Biochemist: The target is 3'-5' exonuclease domain-containing protein 2 from Burkholderiales, possibly just one domain of it.

Target sequence: MSAVPEEEDLPPYEGITLDDIVLVKTEAEAAQALAALSNADVVGFDTESKPTFTRGEESTGPHLVQLATESKAYLFQVGAKPQPAHVDVLRAVLESPAILKVGFGLGDDLRRLRAKLGIETQNVVDLSTTLRRRGERNTLGAKTAVARFFGQRLAKSKRITTTNWALPRLSEQQIRYAADDAHVALKIYRHWRANPPA

Starting binder: SLERAEELAERAIRNNRIEDIDELMRELSREAAAIDAEVAEAVEAFRRRVDRGASEAERINILERMLIILRILRRAQ

Computed backbone of the complex, before any changes:
Amino acid sequence: MSAVPEEEDLPPYEGITLDDIVLVKTEAEAAQALAALSNADVVGFDTESKPTFTRGEESTGPHLVQLATESKAYLFQVGAKPQPAHVDVLRAVLESPAILKVGFGLGDDLRRLRAKLGIETQNVVDLSTTLRRRGERNTLGAKTAVARFFGQRLAKSKRITTTNWALPRLSEQQIRYAADDAHVALKIYRHWRANPPA
Amino acid sequence: SLERAEELAERAIRNNRIEDIDELMRELSREAAAIDAEVAEAVEAFRRRVDRGASEAERINILERMLIILRILRRAQ
């Protein structure tokens, strides 16, 4: 057997279904999202940004913000002129100390949200550092966490990760990928809390 | 009315004082139900959390979120 990581031999992680993903477009949908998210004690959280490729180029992201409950993922496209309803929802959830936000590798996400929207996110757990085992030096990614805690393989695609997230129409693959990134963080967090280390 | 409910919520938040939370929550539930059934269900869930003994800070946060929800719904009208 080659030295290929065992993660590739694991059963696939079953992501959130498309029917449970809301790409928020209307003010009614924004109100529904805020209502559902505000009833949660913990939400999964992630962002996506159009890649930068030129030296000195500043990110114009985030271009997508994802917030997930156990049952749904809410996706908010954030363009150069963000919709006021979207900003209202994002600020209300992200700045709320009553709602815990959990995600993987959130440093850039938090910085970009502050720079672009003036949002100062409160009550955050970054699983990439929180879940590291004693002696681990590298941050923990979602793929590794899913393998460790669920014995499953989370599909991660560099091709999808580096797509243009600023486009007005996202592909179904982009939508599923982004929703899964937020939702899986919540599932890992719940599992970790229910199974504390000895 | 929605305008009245918003005024009461804004006053409670501004004064950091919640004197008639039950009346306010009932009015907000009624107004939400007239506009959007999914939002109405979530507002009822907020009311139950308050009834079970939400702290003053939690109550203020709930009112702030409900005010934001109602403003968004009004714009959708």
């Amino acid at each position: 057997m080659s030295a290929v990581p065992e993660e590739e031999d694991l059963p696939p992680y079953e992501g959130i279904t498309l029917d449970d993903i809301v790409l928020v477009k209307t003010e009614a949908e924004a109100a529904q999202a805020l209502a559902a998210l505000s009833n949660a004690d913990v939400v999964g959280f992630d962002t996506e940004s159009k890649p930068t490729f030129t030296r000195g180029e500043e990110s114009t992201g985030p271009h997508l913000v994802q917030l997930a409950t156990e049952s749904k993922a809410y996706l908010f496209q954030v363009g150069a002129k963000p919709q006021p309803a979207h900003v209202d929802v994002l600020r209300a959830v992200l700045e709320s100390p009553a709602i815990l936000k959990v995600g993987f590798g959130l440093g850039d996400d938090l910085r970009r949200l502050r720079a672009k929207l003036g949002i100062e996110t409160q009550n955050v757990v970054d699983l990439s550092t929180t879940l590291r085992r004693r002696g681990e030096r590298n941050t923990l990614g979602a793929k590794t966490a899913v393998a460790r805690f669920f014995g499953q393989r989370l599909a991660k695609s560099k091709r999808i990760t580096t797509t243009n997230w600023a486009l007005p129409r996202l592909s179904e693959q982009q939508i599923r990928y982004a929703a899964d990134d937020a939702h899986v963080a919540l599932k890992i967090y719940r599992h970790w809390r229910a199974n504390p280390p000895a | 009315s929605l305008e009245r409910a918003e005024e009461l919520a804004e006053r409670a938040i501004r004064n950091n004082r919640i004197e008639d939370i039950d009346e306010l929550m009932r009015e907000l539930s009624r107004e939400a139900a007239a506009i959007d059934a999914e939002v109405a269900e979530a507002v009822e869930a907020f009311r139950r959390r308050v009834d079970r003994g939400a702290s003053e800070a939690e109550r203020i946060n709930i009112l702030e979120r409900m005010l934001i929800i109602l403003r968004i719904l009004r714009r959708a009208q």

Structural biologist: All structures and binding effects here are computed predictions, not measurements.

Biochemist: Suppose the binder carries R49A. Does it become a poorer binder?

Structural biologist: Yes, it is predicted to be far poorer. R49, on the binder's third helix, hydrogen-bonds to the backbone of target S38. Alanine has neither the reach nor the donor groups for that, and the candidate finds no reliable placement on the target. We keep arginine.

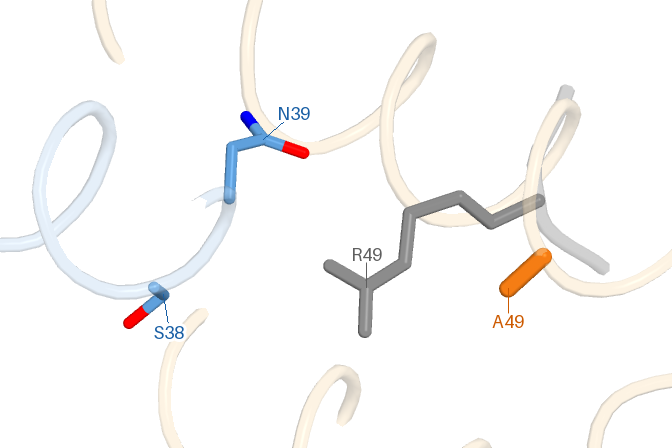
R49A near target S38 and N39, with the old side chain gray, the new one orange and target residues blue. Here and below, any dashes link polar atoms that lie close in one sampled model; the text follows the consensus of the predictions, so the two can differ.

Biochemist: If I69M is made, does binding suffer?

Structural biologist: Yes, predicted binding suffers badly. I69, on the fourth helix, rests against target L34 and A35, whereas with methionine no convincing complex emerges. Both are hydrophobic, so the compact, branched shape of isoleucine probably matters. It stays.

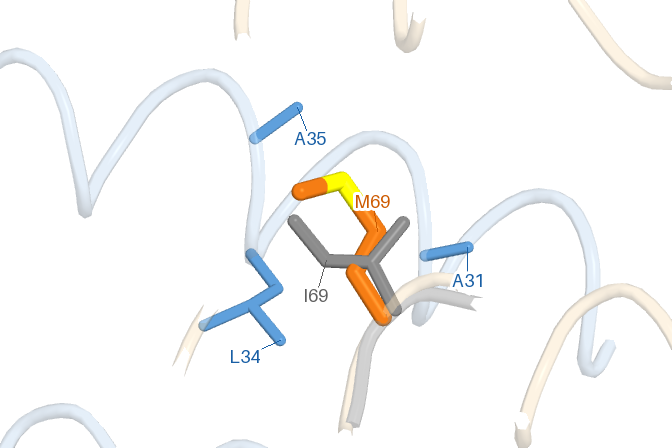
I69M beside target A31, L34 and A35.

Biochemist: Assume R65L is introduced. Is binding predicted to drop?

Structural biologist: Yes, it is predicted to drop. R65, also on the fourth helix, hydrogen-bonds to target S38 and S96. Leucine still touches S38 and picks up target A92, but that nonpolar contact apparently cannot replace the hydrogen bonds. Arginine remains.

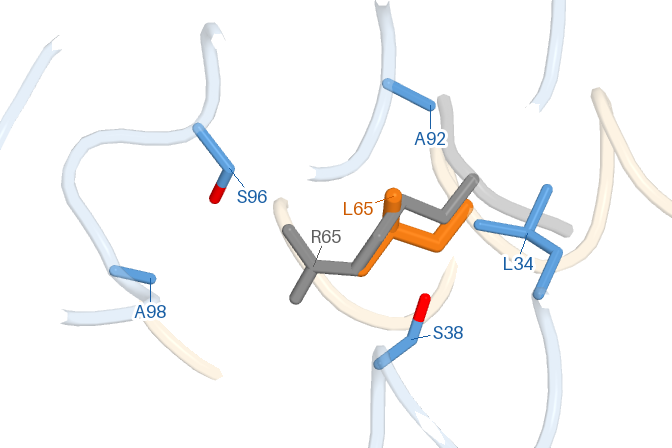
R65L with target L34, S38, A92, S96 and A98.

Biochemist: Tell me plainly whether A45T helps or harms binding.

Structural biologist: Neither, really, in the prediction. A45, on the third helix, only grazes target N39. The larger threonine makes fuller contact, but binder A42 loses its backbone hydrogen bond to N39. The two effects may cancel, and the mutation is not kept.

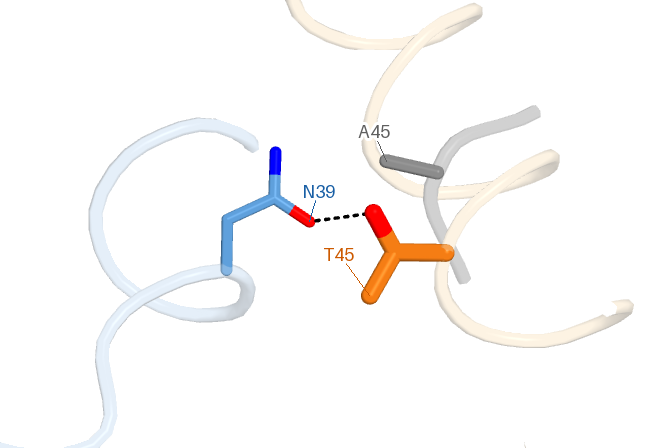
A45T next to target N39.

Biochemist: Suppose we have R49S. Is that a poorer binder?

Structural biologist: Yes, a much poorer one by prediction, with no dependable binding arrangement. Serine can donate a hydrogen bond, but is presumably too short to reach the backbone of target S38. Together with the alanine result, this suggests that position 49 needs length as well as polarity, so R49 stays.

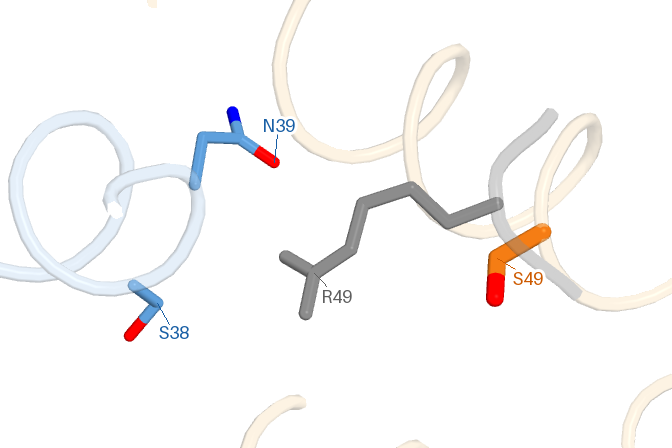
R49S near target S38 and N39.

Biochemist: If A76L is made, does binding suffer?

Structural biologist: Yes, modelled binding falls sharply. A76, near the end of the fourth helix, makes a backbone hydrogen bond to target E27. Leucine trades it for contact with target E27 and A28. Elsewhere, binder E38 leaves target Q32, binder L73 leaves target A31, and binder A42 loses its bond to target N39. The added bulk seems to disturb how both helices sit. We keep alanine.

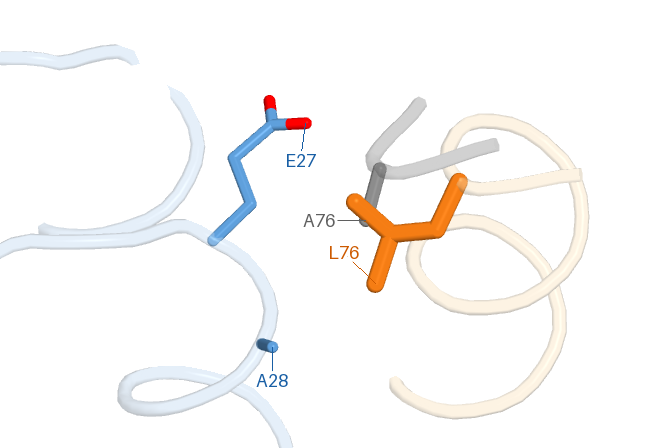
A76L beside target E27 and A28.

Biochemist: Assume F46V goes in. Is binding predicted to drop?

Structural biologist: Yes, the prediction is weaker binding. F46, on the third helix, lies against target S38 and N39. Valine keeps both and adds target A35. However, binder D36 loses its hold on target Q32, while binder E38 switches from resting against Q32 to hydrogen-bonding with it. The smaller side chain may let the helix shift unfavorably, so phenylalanine stays.

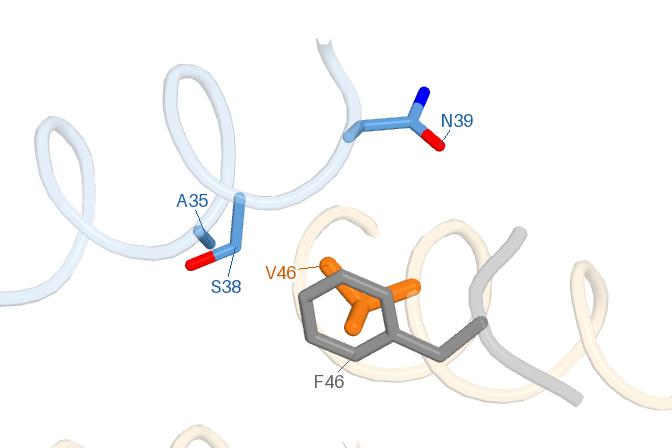
F46V with target A35, S38 and N39.

Biochemist: Tell me plainly whether F46T helps or harms.

Structural biologist: It harms predicted binding severely. The ring that lies against target S38 and N39 is gone, and no credible complex forms. Threonine is about the size of valine yet fares worse, which suggests that polarity adds to the cost of lost bulk. We set it aside.

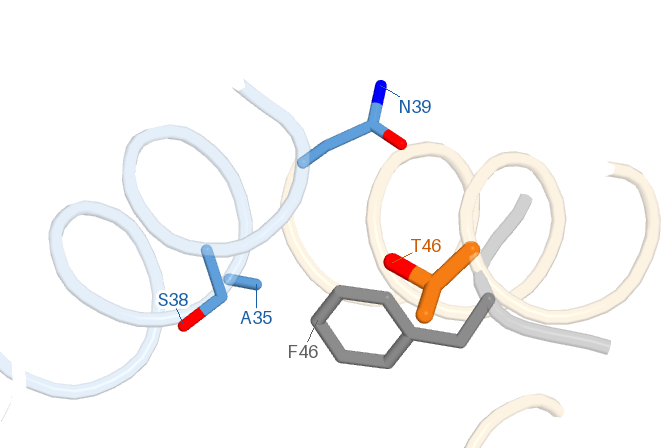
F46T with target A35, S38 and N39.

Biochemist: Suppose N61D is present. Does that make a poorer binder?

Structural biologist: No, it is predicted to be a better one. N61, early in the fourth helix, only brushes target A98, and aspartate only brushes target S96, so the contacts don't explain the gain. The negative charge might steady the helix or nearby binder R65, but that is conjecture. This candidate becomes the best design so far.

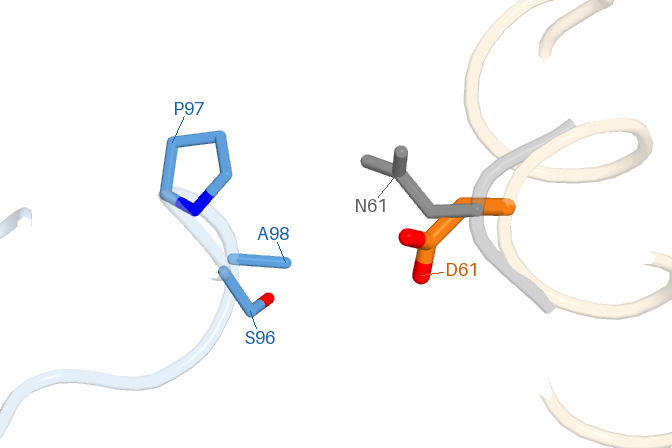
N61D near target S96, P97 and A98.

Biochemist: If I72L is added to that, does binding suffer?

Structural biologist: No, predicted binding actually improves. Binder I72, on the fourth helix, contacts target E27, A31 and A85. Leucine keeps those and also reaches target A30. Binder R75 settles against target E27 and binder A76 against target A28, although A76 loses its backbone hydrogen bond and binder F46 leaves target N39. Leucine branches farther from the backbone, which plausibly suits this alanine-rich patch. The best design so far now carries N61D+I72L.

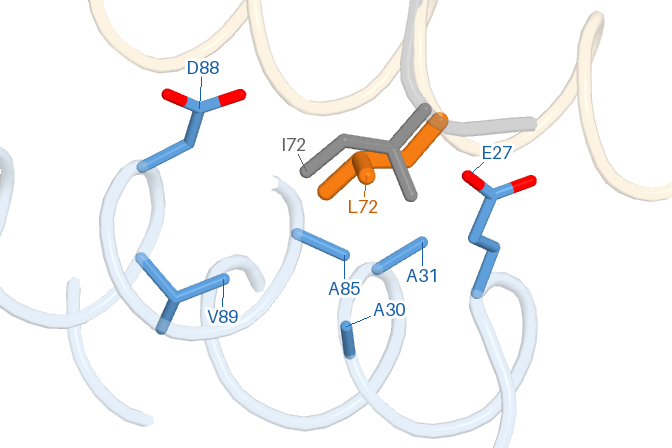
I72L among target E27, A30, A31, A85, D88 and V89.

Biochemist: Assume R75N is introduced. Is binding predicted to drop?

Structural biologist: No, it is predicted to stay level. Binder R75 forms salt bridges with target E27 and D88 in the starting design, but in the best design so far it simply leans on E27. Asparagine keeps that contact and adds a hydrogen bond, so the positive charge looks dispensable here. With no clear gain, arginine stays.

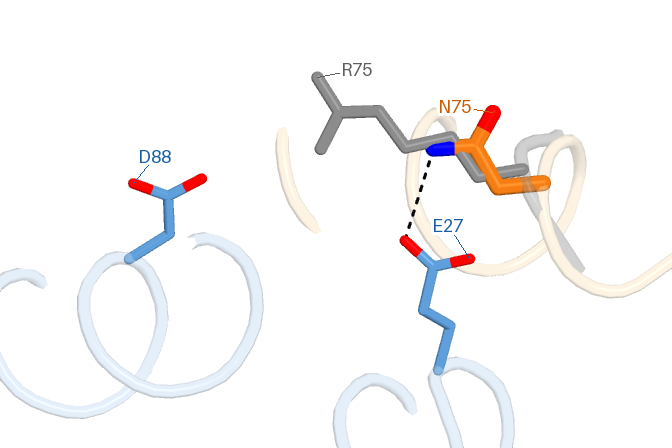
R75N with target E27 and D88.

Biochemist: Tell me plainly whether A42G helps or harms.

Structural biologist: Neither, according to the prediction. On the third helix, A42 sets its methyl group against target A35. Glycine gives that up but makes a backbone hydrogen bond to target N39. Binder A45 and F46 also gain contact with N39, and binder V39 with target A31. Those gains may offset the missing methyl, and the mutation is not carried forward.

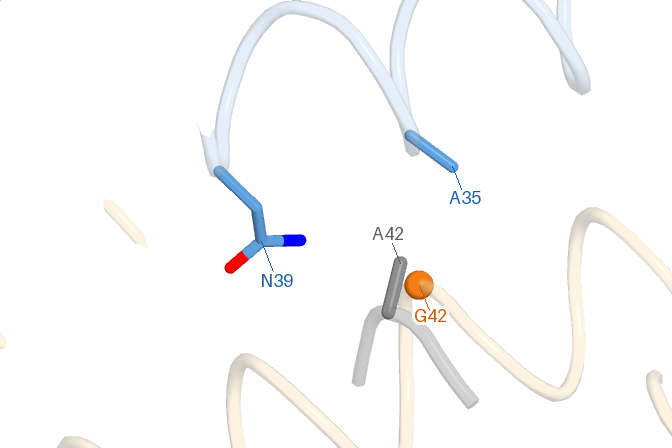
A42G beside target A35 and N39.

Biochemist: Suppose L73N is present. Is the result a poorer binder?

Structural biologist: Yes, it is computed to be far poorer. L73, on the fourth helix, covers target A31, and the asparagine candidate has no trustworthy bound position. An amide facing a methyl group would probably shed water without finding a hydrogen-bond partner. Leucine stays.

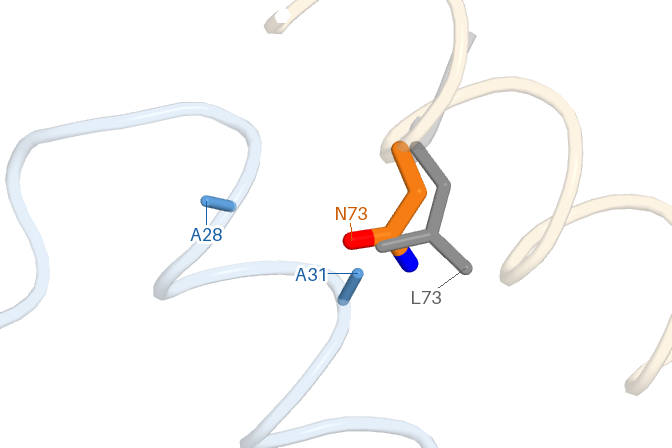
L73N near target A28 and A31.

Biochemist: If D36L is made, does binding suffer?

Structural biologist: Yes, it is expected to suffer. D36, in the loop before the third helix, both touches and hydrogen-bonds to target Q32. Leucine keeps only the touch. Binder E38 gains hydrogen bonds to target Q32 and N39, and binder E41 meets N39, but binder A42 leaves target A35. The rearrangement apparently fails to compensate, so we keep aspartate.

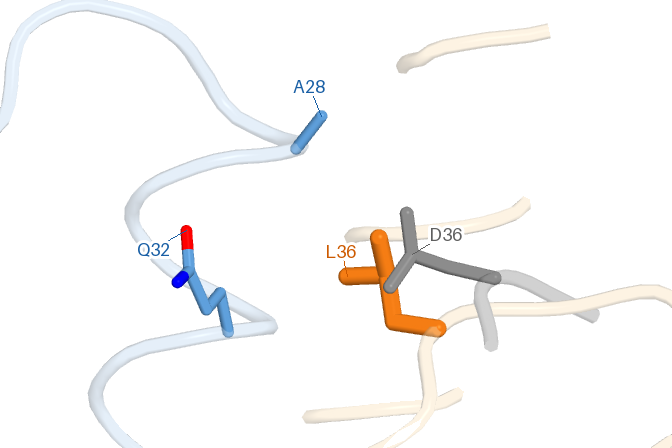
D36L beside target A28 and Q32.

Biochemist: Assume L73M is introduced. Is binding predicted to drop?

Structural biologist: No, it is predicted to hold steady. Methionine only skims target A31, where leucine sits firmly against it. Given the asparagine result, staying hydrophobic seems to matter more here than a close fit. The mutation offers no advantage and is not kept.

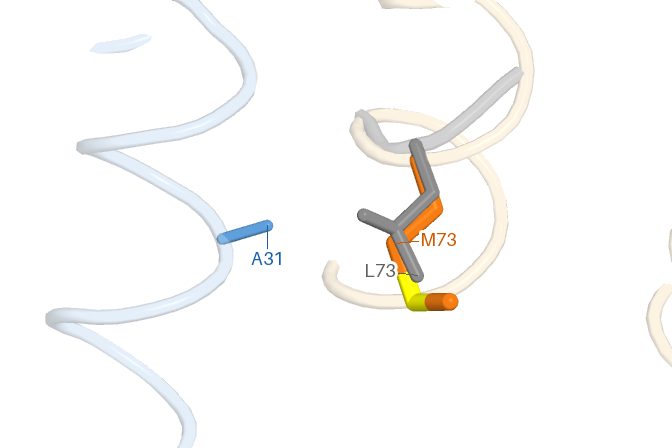
L73M next to target A31.

Biochemist: Which design is best overall?

Structural biologist: The one with N61D+I72L. It is predicted to bind far better than the starting design, and its interface is modelled with confidence.

Final binder: SLERAEELAERAIRNNRIEDIDELMRELSREAAAIDAEVAEAVEAFRRRVDRGASEAERIDILERMLIILRLLRRAQ

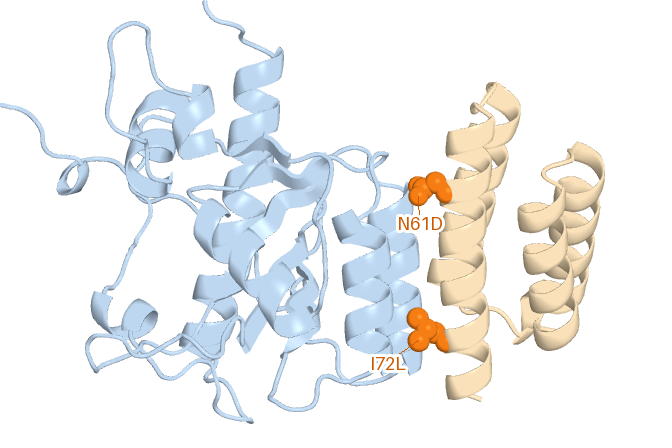
The final complex, with the target pale blue, the binder pale orange and the side chains that differ from the start as orange spheres.

Biochemist: So what does this target want from a binder?

Structural biologist: The predictions favor a hydrophobic face on the binder's fourth helix, laid along the target helix that runs from E27 to N39. Binder I68 and I69 cover target L34, with I69 also meeting A35. Leucine at 72 fits the patch around target A30, A31 and A85, position 73 takes leucine or methionine, and position 76 does better small.

Around that face, they favor polar anchors: binder R65 to target S38 and S96, and binder D36 to target Q32. The final model also has a salt bridge from binder E38 to target K72, which no mutation tests. Aspartate is preferred at binder position 61, for unclear reasons. Binder F46 and R49 are worth keeping because every replacement tried weakens predicted binding, although neither is among the final model's main contacts. Binder positions 42, 45 and 75 tolerate the mutations tried.

The predictions argue against shortening R49, shrinking F46, swapping R65 or D36 for leucine, or placing methionine at 69, a polar amide at 73 or a bulky leucine at 76.